# Minibinder variants against LolA

The target was LolA, the outer membrane lipoprotein carrier protein of Gammaproteobacteria: MNRYLLFFLLLLSSASYAELTFKQLDNVSEAPEQLSGHFTQEKYLSALDTSLISTGLFYYHQGQMLQWKTLKPIQNELVMTPSAIINKQGDQELLRLDTNSNPIAGILSEIFFSALAAEWNNLAMYFELSGEINGKNWYAKLLPTDRTMAQVISLVELKGDTLLRELIFHEKSGDRTTIRFDRLNQ

The starting design was a 68-residue minibinder: MESEGEPLSEEAFRALAIFQRYLFLLPILGPEDFRKVVDRVVEEVRENGISVEVFYRALERMLERRRR

Here is the predicted structure of the unmutated complex.
């Protein structure tokens, strides 16, 4: 082991990797008023040892809504607002989860809105943050501290540059949802 | 190519693709909403000529793994 190189690397790394605050994450992220683009979603089903891939388009309007339009393999629309998560098919509302009566739906909506808006302090009540910043790129882990959220989510991982690029939900079940964004427009 | 650990049948994938539209929300559904989702998926599975038994087997495996 190169003793001098190790000490030098530890000093540089400790400043960047050992501790990440919500404030530091705010500083490297943009807060767009609108964002649209493409997504790829992988849902890993641990009980079946199988992944389901879907792709589509999303539209985000700050403080109002996130439209999540799956195009493949089967068309579907999910709409998140501060008050509800709604699953739609055309004009027909297939399922509605009210964030007032379903606290976990409220926290889930908050994760998406906060990450897309780069308003990370909103999550401090529910999660402990760790991660790293490397230039313009950042990586964050959200570990649930809220008992209700911890019953369903074991960990959330996020990656980005000035914008959110990847989101991974690790579920208590062993299932995992990975979302990657591309072709982003503001 | 598919002999390395048989993947789910194409029919099973089609059933799961219908169910997939709800899978993101699955961990946060209450019993009533879960039942509504299952009933709707079963209806769509039938409408698409997919075996309801294939869907139920996948669902049972998912639920048994999660419980308790």
């Amino acid at each position: 082991m190169n003793r001098y190189l190790l000490f030098f690397l530890l000093l540089l790394s400790s400043a960047s990797y050992a501790e990440l605050t919500f404030k530091q994450l705010d500083n490297v992220s943009e807060a767009p008023e609108q964002l649209s683009g493409h997504f790829t979603q992988e849902k890993y089903l641990s009980a079946l040892d199988t992944s389901l891939i879907s792709t589509g388009l999303f539209y985000y309007h700050q403080g109002q809504m996130l439209q999540w339009k799956t195009l493949k393999p089967i068309q579907n629309e999910l709409v998140m607002t501060p008050s509800a998560i709604i699953n739609k098919q055309g004009d027909q509302e297939l399922l509605r989860l009210d964030t007032n009566s379903n606290p976990i739906a409220g926290i889930l909506s908050e994760i998406f809105f906060s990450a897309l808006a780069a308003e990370w302090n909103n999550l401090a009540m529910y999660f402990e943050l760790s991660g790293e910043i490397n230039g313009k790129n950042w990586y964050a882990k959200l570990l649930p501290t809220d008992r209700t959220m911890a019953q369903v989510i074991s960990l959330v991982e996020l990656k980005g540059d000035t914008l959110l690029r990847e989101l991974i939900f690790h579920e208590k079940s062993g299932d995992r949802t990975t979302i990657r964004f591309d072709r982003l427009n503001q | 190519m598919e002999s390395e650990g048989e993947p789910l049948s194409e029919e099973a994938f089609r059933a799961l693709a219908i169910f997939q539209r709800y899978l993101f929300l699955l961990p946060i559904l209450g019993p009533e909403d879960f039942r509504k989702v299952v009933d709707r998926v079963v209806e769509e599975v039938r409408e698409n000529g997919i075996s309801v038994e294939v869907f139920y087997r996948a669902l049972e495996r998912m639920l048994e793994r999660r419980r308790r």

The site lay mostly on LolA's strands and adjoining helices. The binder's first helix ran from LolA Leu52 and Ile74 toward a hydrophobic patch around Leu78, Phe112 and Phe169. Its second helix met LolA Leu94 and Leu95, and its third met LolA Leu45 and Leu48.

All structures and binding changes were computed predictions, not measurements. Each candidate was built on and compared with the template, meaning the best design up to that point.

Candidate 1. The replacement was arginine 21 to lysine, in the first helix. The arginine had rested against LolA Asn76, with its backbone hydrogen-bonded to LolA Asn87. The predicted effect on binding was a gain, and this became the template. Lys21 kept both contacts, reached LolA Ile74 and hydrogen-bonded to LolA Gln89, while binder Tyr22 picked up LolA Leu94. The compact amine probably fitted among these polar strand residues better than the broad guanidinium group.

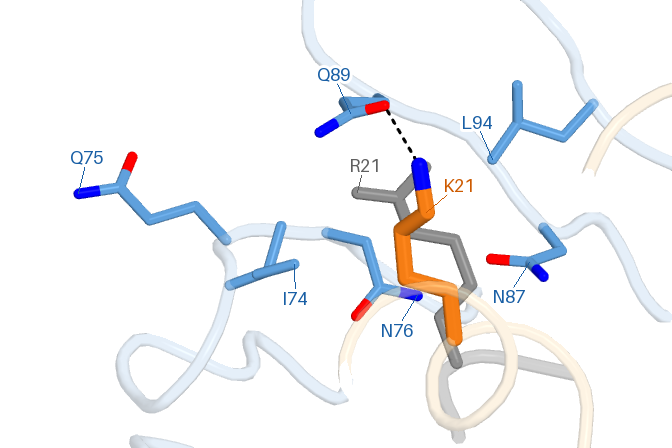
Arginine 21 (gray) to lysine (orange), with LolA residues including Ile74, Asn76, Asn87 and Gln89 in blue. Dashes in these pictures mark polar contacts in a single prediction; the text follows the consensus of the predictions, so the two can differ.

Candidate 2. Alanine 17 to isoleucine, in the first helix, was paired with arginine 65 to alanine, in the third. Ala17 had only grazed LolA Pro73 and Ile74; Arg65 had lain against LolA Ser46 and Ala47, hydrogen-bonding to the serine. With both included, the binder was predicted to outbind the template, and both were carried forward. Ile17 settled onto the two residues alanine had grazed, Ala65 kept only LolA Ala47, and binder Leu16 gained LolA Leu45. Better coverage of a nonpolar loop was a plausible cause, though neither replacement was tested alone.

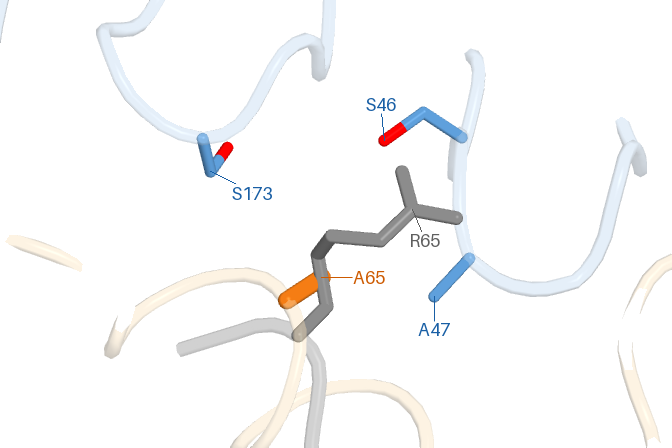
Arginine 65 to alanine, with LolA Ser46, Ala47 and Ser173.

Candidate 3. Arginine 66 to methionine altered a third-helix residue that scarcely reached LolA Ser173. The computed verdict was essentially no change, and the template stood. Methionine made the same marginal contact, suggesting that the charge contributed little in this template.

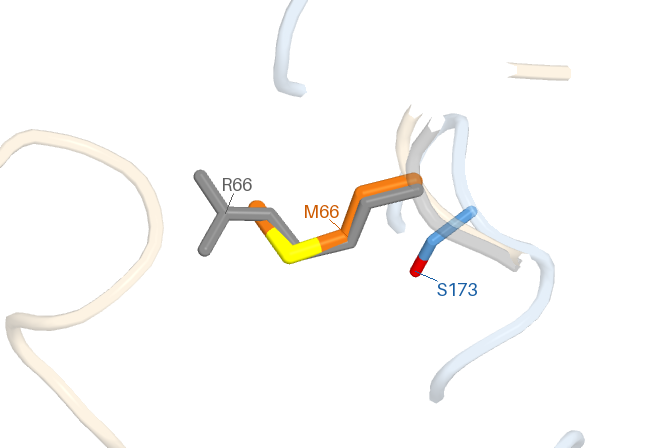
Arginine 66 to methionine, beside LolA Ser173.

Candidate 4. Methionine 62 to isoleucine changed a third-helix side chain that lay on LolA Leu45 and Leu48. The variant was predicted to preserve affinity and was not adopted. Ile62 held only LolA Leu48, while binder Asp33 gained LolA Leu97. Either hydrophobic side chain seemed adequate here.

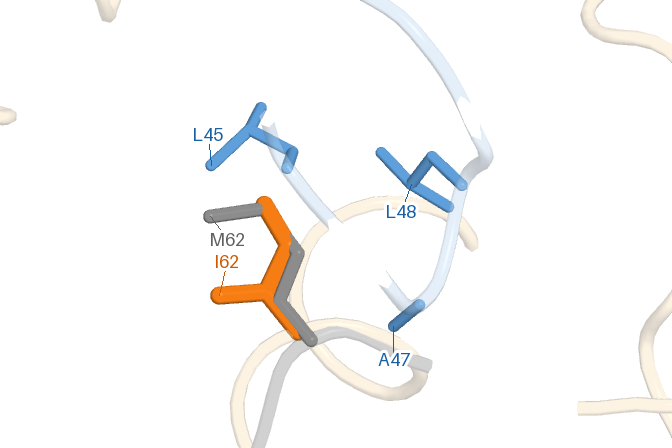
Methionine 62 to isoleucine, with LolA Leu45, Ala47 and Leu48.

Candidate 5. Leucine 16 to phenylalanine and isoleucine 18 to alanine both fell in the first helix. Leu16 had contacted LolA Leu45, Leu48 and Leu52, and Ile18 had brushed LolA Ile74. What the pair did was sharply reduce predicted binding, so it was dropped. Both new residues kept those partners, and binder Lys21 added LolA Leu94. The contacts did not explain the loss.

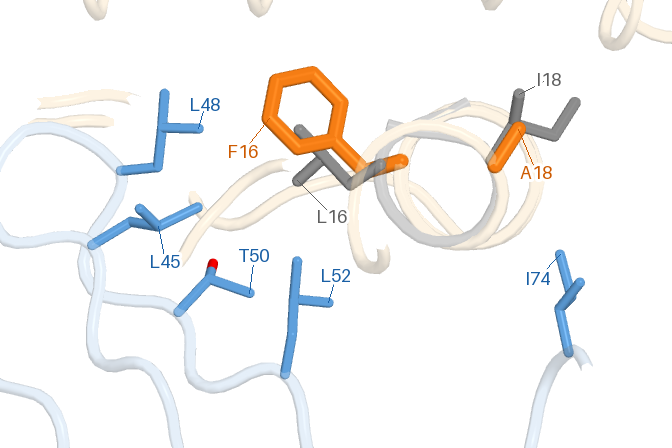
Leucine 16 to phenylalanine and isoleucine 18 to alanine, with LolA Leu45, Leu48, Leu52 and Ile74.

Candidate 6. Valine 37 to leucine, in the second helix, accompanied methionine 62 to valine. Val37 had sat against LolA Leu95, and Met62 against LolA Leu45 and Leu48. With these replacements, modelled affinity fell steeply, and the template stayed. Val62 kept both partners, but Leu37 hardly reached its own. Binder Leu16 lost LolA Leu45 and Leu48, and binder Gln20 lost LolA Pro73, although binder Ile18 and Lys21 gained contacts. The altered side-chain shapes may have disturbed how the first helix was seated.

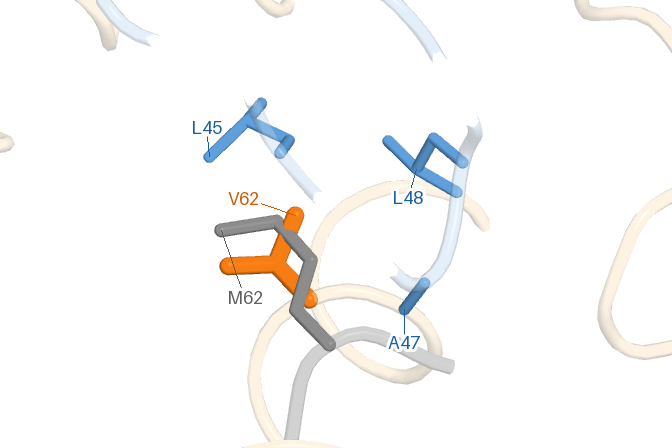
Methionine 62 to valine, with LolA Leu45, Ala47 and Leu48.

Candidate 7. The replacements were phenylalanine 13 to glutamine and glutamine 20 to isoleucine. Both first-helix residues had touched LolA Leu52; Gln20 had also met LolA Pro73 and hydrogen-bonded to the backbone of LolA Ile53. The prediction was a large loss of binding, and neither was kept. The binder could not be placed reliably, so its new contacts were unknown. Losing an aromatic surface, a hydrogen-bonding amide or both could have been responsible.

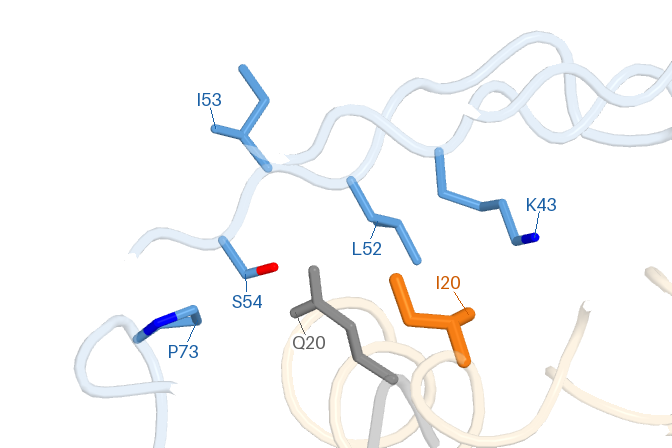
Glutamine 20 to isoleucine, with LolA Leu52, Ile53 and Pro73.

Candidate 8. Leucine 8 to threonine changed the loop before the first helix, where leucine had covered LolA Leu48 and Thr50. With threonine present, the binder was expected to underperform the template, which was retained. Thr8 found no lasting target contact, probably because it was too short and polar to cover that patch.

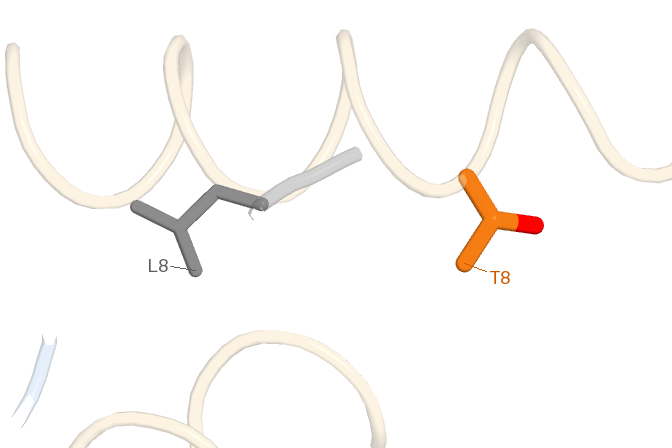
Leucine 8 to threonine, with the old binder laid onto the new pose and no LolA residue close enough to draw.

Candidate 9. This combined lysine 21 to tyrosine, isoleucine 28 to valine and arginine 61 to leucine. Lys21 had engaged LolA Ile74, Asn76, Asn87 and Gln89. Ile28, in the loop after the first helix, had nestled against LolA Leu97, Ile104 and Ala105, its backbone bonded to LolA Asn102. Arg61, in the third helix, had touched LolA Leu48 and hydrogen-bonded to the backbone of LolA Ala47. The computed verdict was impaired binding, and the set was dropped. The pose shifted: Tyr21 met LolA Thr70 and Asn76 and bonded to the backbone of LolA Ile74, Val28 kept only LolA Ile104, and Leu61 just grazed LolA Leu48. Binder Gln20 also lost its hydrogen bond. The cost may have been spread over several sites.

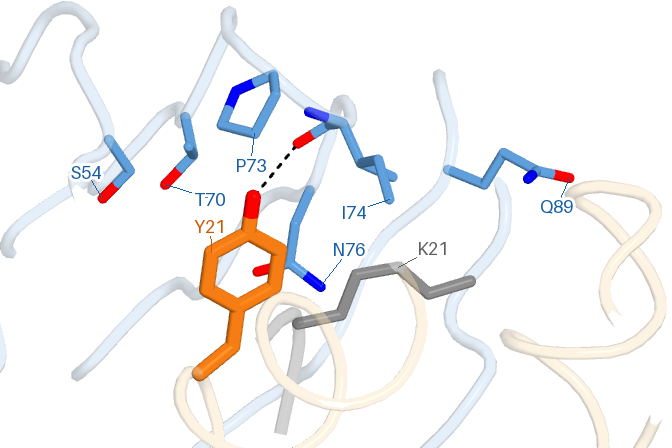
Lysine 21 to tyrosine, with LolA Thr70, Ile74, Asn76 and Gln89.

Candidate 10. Proline 27 to leucine and leucine 29 to tyrosine changed loop residues that had touched LolA Glu171 and Leu97, respectively. The variant was predicted to lower affinity greatly and was set aside. No dependable bound arrangement emerged. Removing the rigid proline or adding a bulky ring might have reshaped the loop.

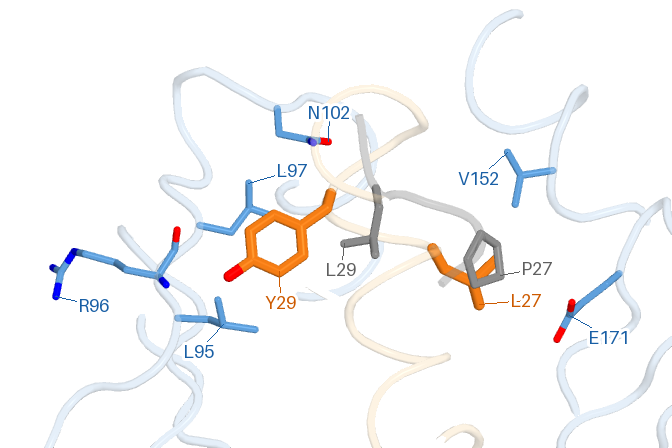
Proline 27 to leucine and leucine 29 to tyrosine, with LolA Leu95, Leu97, Val152 and Glu171.

Candidate 11. Valine 37 to leucine was paired with alanine 58 to glycine, in the third helix. Val37 had leaned on LolA Leu95, and Ala58 had skimmed LolA Leu48. Together they greatly reduced modelled binding, leaving the template in place. Leu37 and Gly58 made only faint contact with those partners. Binder Lys21 lost its bond to LolA Asn87, and binder Phe24 and Leu25 lost LolA Phe169 and Ile85, respectively. Leu37 had now appeared in two large losses, making it a suspect, although glycine could also have loosened its helix.

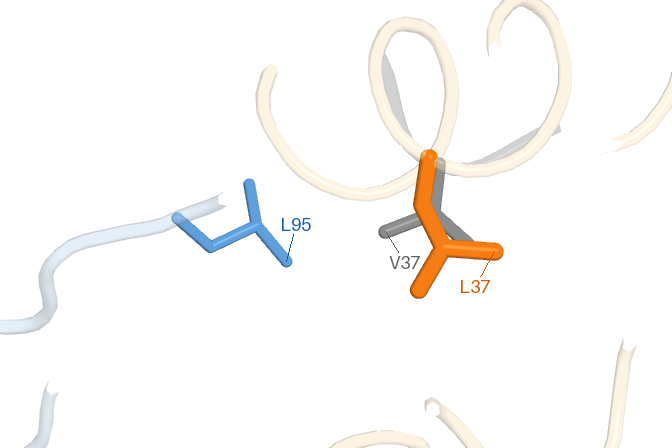
Valine 37 to leucine, beside LolA Leu95.

Candidate 12. Phenylalanine 34 to leucine and valine 41 to threonine, both in the second helix, joined methionine 62 to isoleucine. Only Met62 had made steady target contact, with LolA Leu45 and Leu48. With all three, predicted affinity rose, and this became the template. Ile62 held both leucines, while Leu34 and Thr41 still had no steady partner. Binder Lys21 exchanged LolA Gln89 for Leu94, and binder Leu16 lost LolA Leu45 and Leu48. These contacts did not explain the gain. Since Ile62 alone had been neutral, one or both second-helix replacements probably contributed, perhaps through the binder's internal packing.

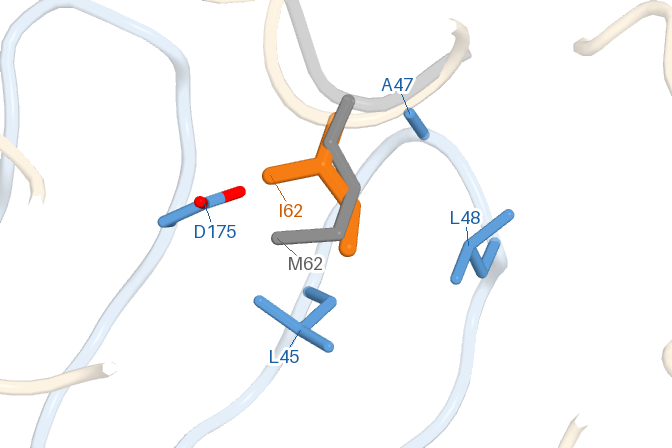
Methionine 62 to isoleucine, with LolA Leu45, Ala47, Leu48 and Asp175.

Candidate 13. Glutamine 20 to isoleucine came with isoleucine 28 to leucine. Gln20 had contacted LolA Leu52, Pro73 and the Ile53 backbone; Ile28 had contacted LolA Leu97, Asn102, Ile104 and Ala105. The predicted result was a large loss of binding, and both were discarded. Ile20 retained only LolA Leu52, and Leu28 moved to LolA Val152. Both positions lost their hydrogen bonds, as did binder Lys21, which likely outweighed a new bond from binder Tyr22 to LolA Asn87.

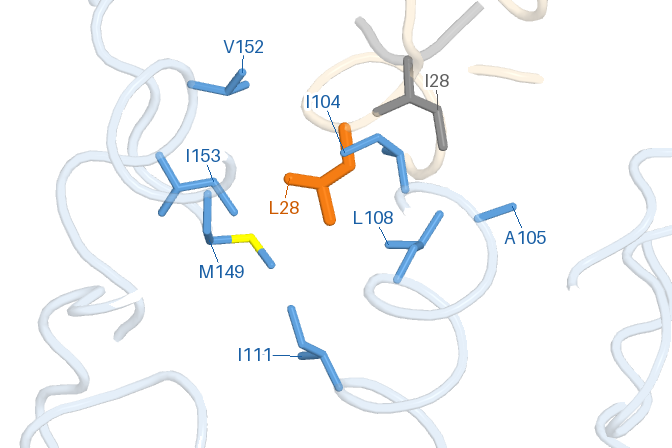
Isoleucine 28 to leucine, with LolA Ile104, Ala105, Leu108 and Val152.

Candidate 14. The replacements were leucine 16 to proline, arginine 61 to glutamate and arginine 66 to alanine. Leu16 had touched LolA Leu52, Arg61 had engaged LolA Ala47 and Leu48, and Arg66 had met LolA Ser173. With this set, the binder was expected to fall far short of the template, which stood. None of the new residues held a target contact, and binder Leu8 and Phe13 both came away from LolA Thr50. Proline may have distorted the first helix, and glutamate could not donate a hydrogen bond as arginine had.

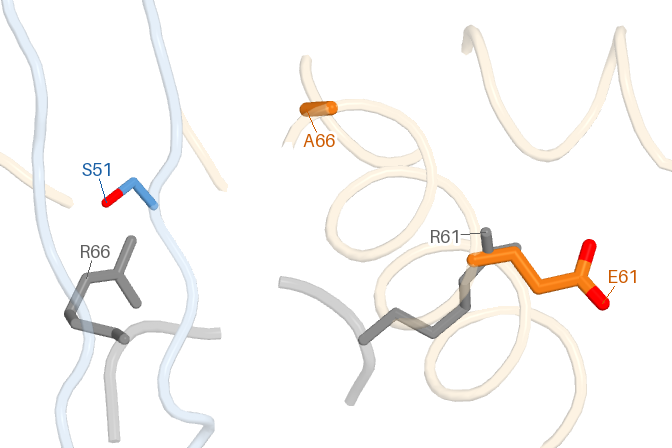
Arginine 61 to glutamate and arginine 66 to alanine, with LolA Ser51 and the old binder laid onto the new pose.

Candidate 15. Isoleucine 18 to valine, glutamine 20 to isoleucine and leucine 23 to glutamine all lay in the first helix. Ile18 had grazed LolA Ile74, Gln20 had engaged LolA Leu52, Ile53 and Pro73, and Leu23 had lain against LolA Lys43, Leu45 and Leu52, its backbone bonded to the lysine. The computed verdict was severely impaired binding, and none was kept. Val18 settled on LolA Ile74, but Ile20 held only LolA Leu52, and Gln23 only LolA Lys43, with a hydrogen bond. Poorer coverage of the target's leucines and the lost bond at position 20 were plausible causes.

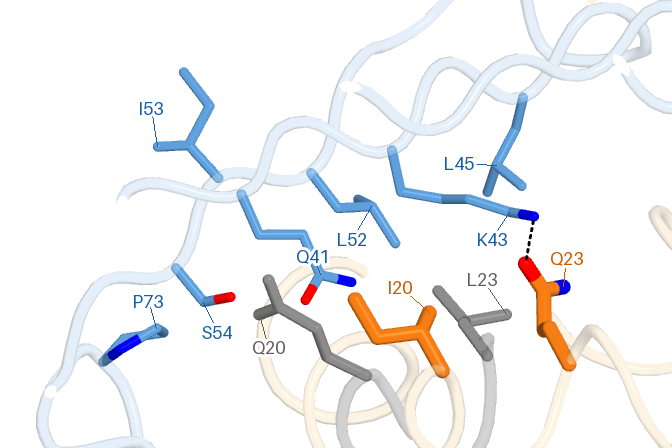
Leucine 23 to glutamine and glutamine 20 to isoleucine, with LolA Lys43, Leu45, Leu52, Ile53 and Pro73.

The best design overall was candidate 12: MESEGEPLSEEAFRALIIFQKYLFLLPILGPEDLRKVVDRTVEEVRENGISVEVFYRALERILEARRR

It carried alanine 17 to isoleucine, arginine 21 to lysine, phenylalanine 34 to leucine, valine 41 to threonine, methionine 62 to isoleucine and arginine 65 to alanine. Its interface was modelled with confidence, and its predicted binding was far better than that of the start.

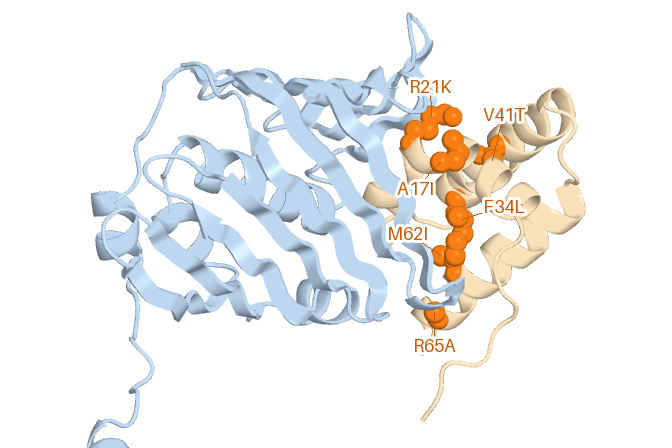
The final complex, with LolA in pale blue, the binder in pale orange and side chains that differ from the start as orange spheres.

The predictions favored a largely hydrophobic first helix: Phe13, Leu16 and Leu23 around LolA Leu52, Ile17 on LolA Pro73 and Ile74, and the unvaried Phe24 and Leu25 in the patch containing LolA Leu78, Phe112 and Phe169. Two polar binder residues complemented this face. Lysine was preferred to arginine at 21, and Gln20 bonded to the target's backbone. Every candidate with isoleucine at 20 fared far worse, though it was never tested alone.

Around that helix, the favored binder had leucine rather than threonine at 8, an intact Pro27, Ile28 and Leu29 loop, valine at 37, a hydrogen-bonding arginine at 61, and isoleucine or methionine at 62. Arginine appeared dispensable at 65 and 66. Mostly on the evidence of combined replacements, the predictions argued against polar residues on the hydrophobic face, proline or glycine within helices, and assuming that similar hydrophobic side chains were interchangeable at 16, 28 or 37.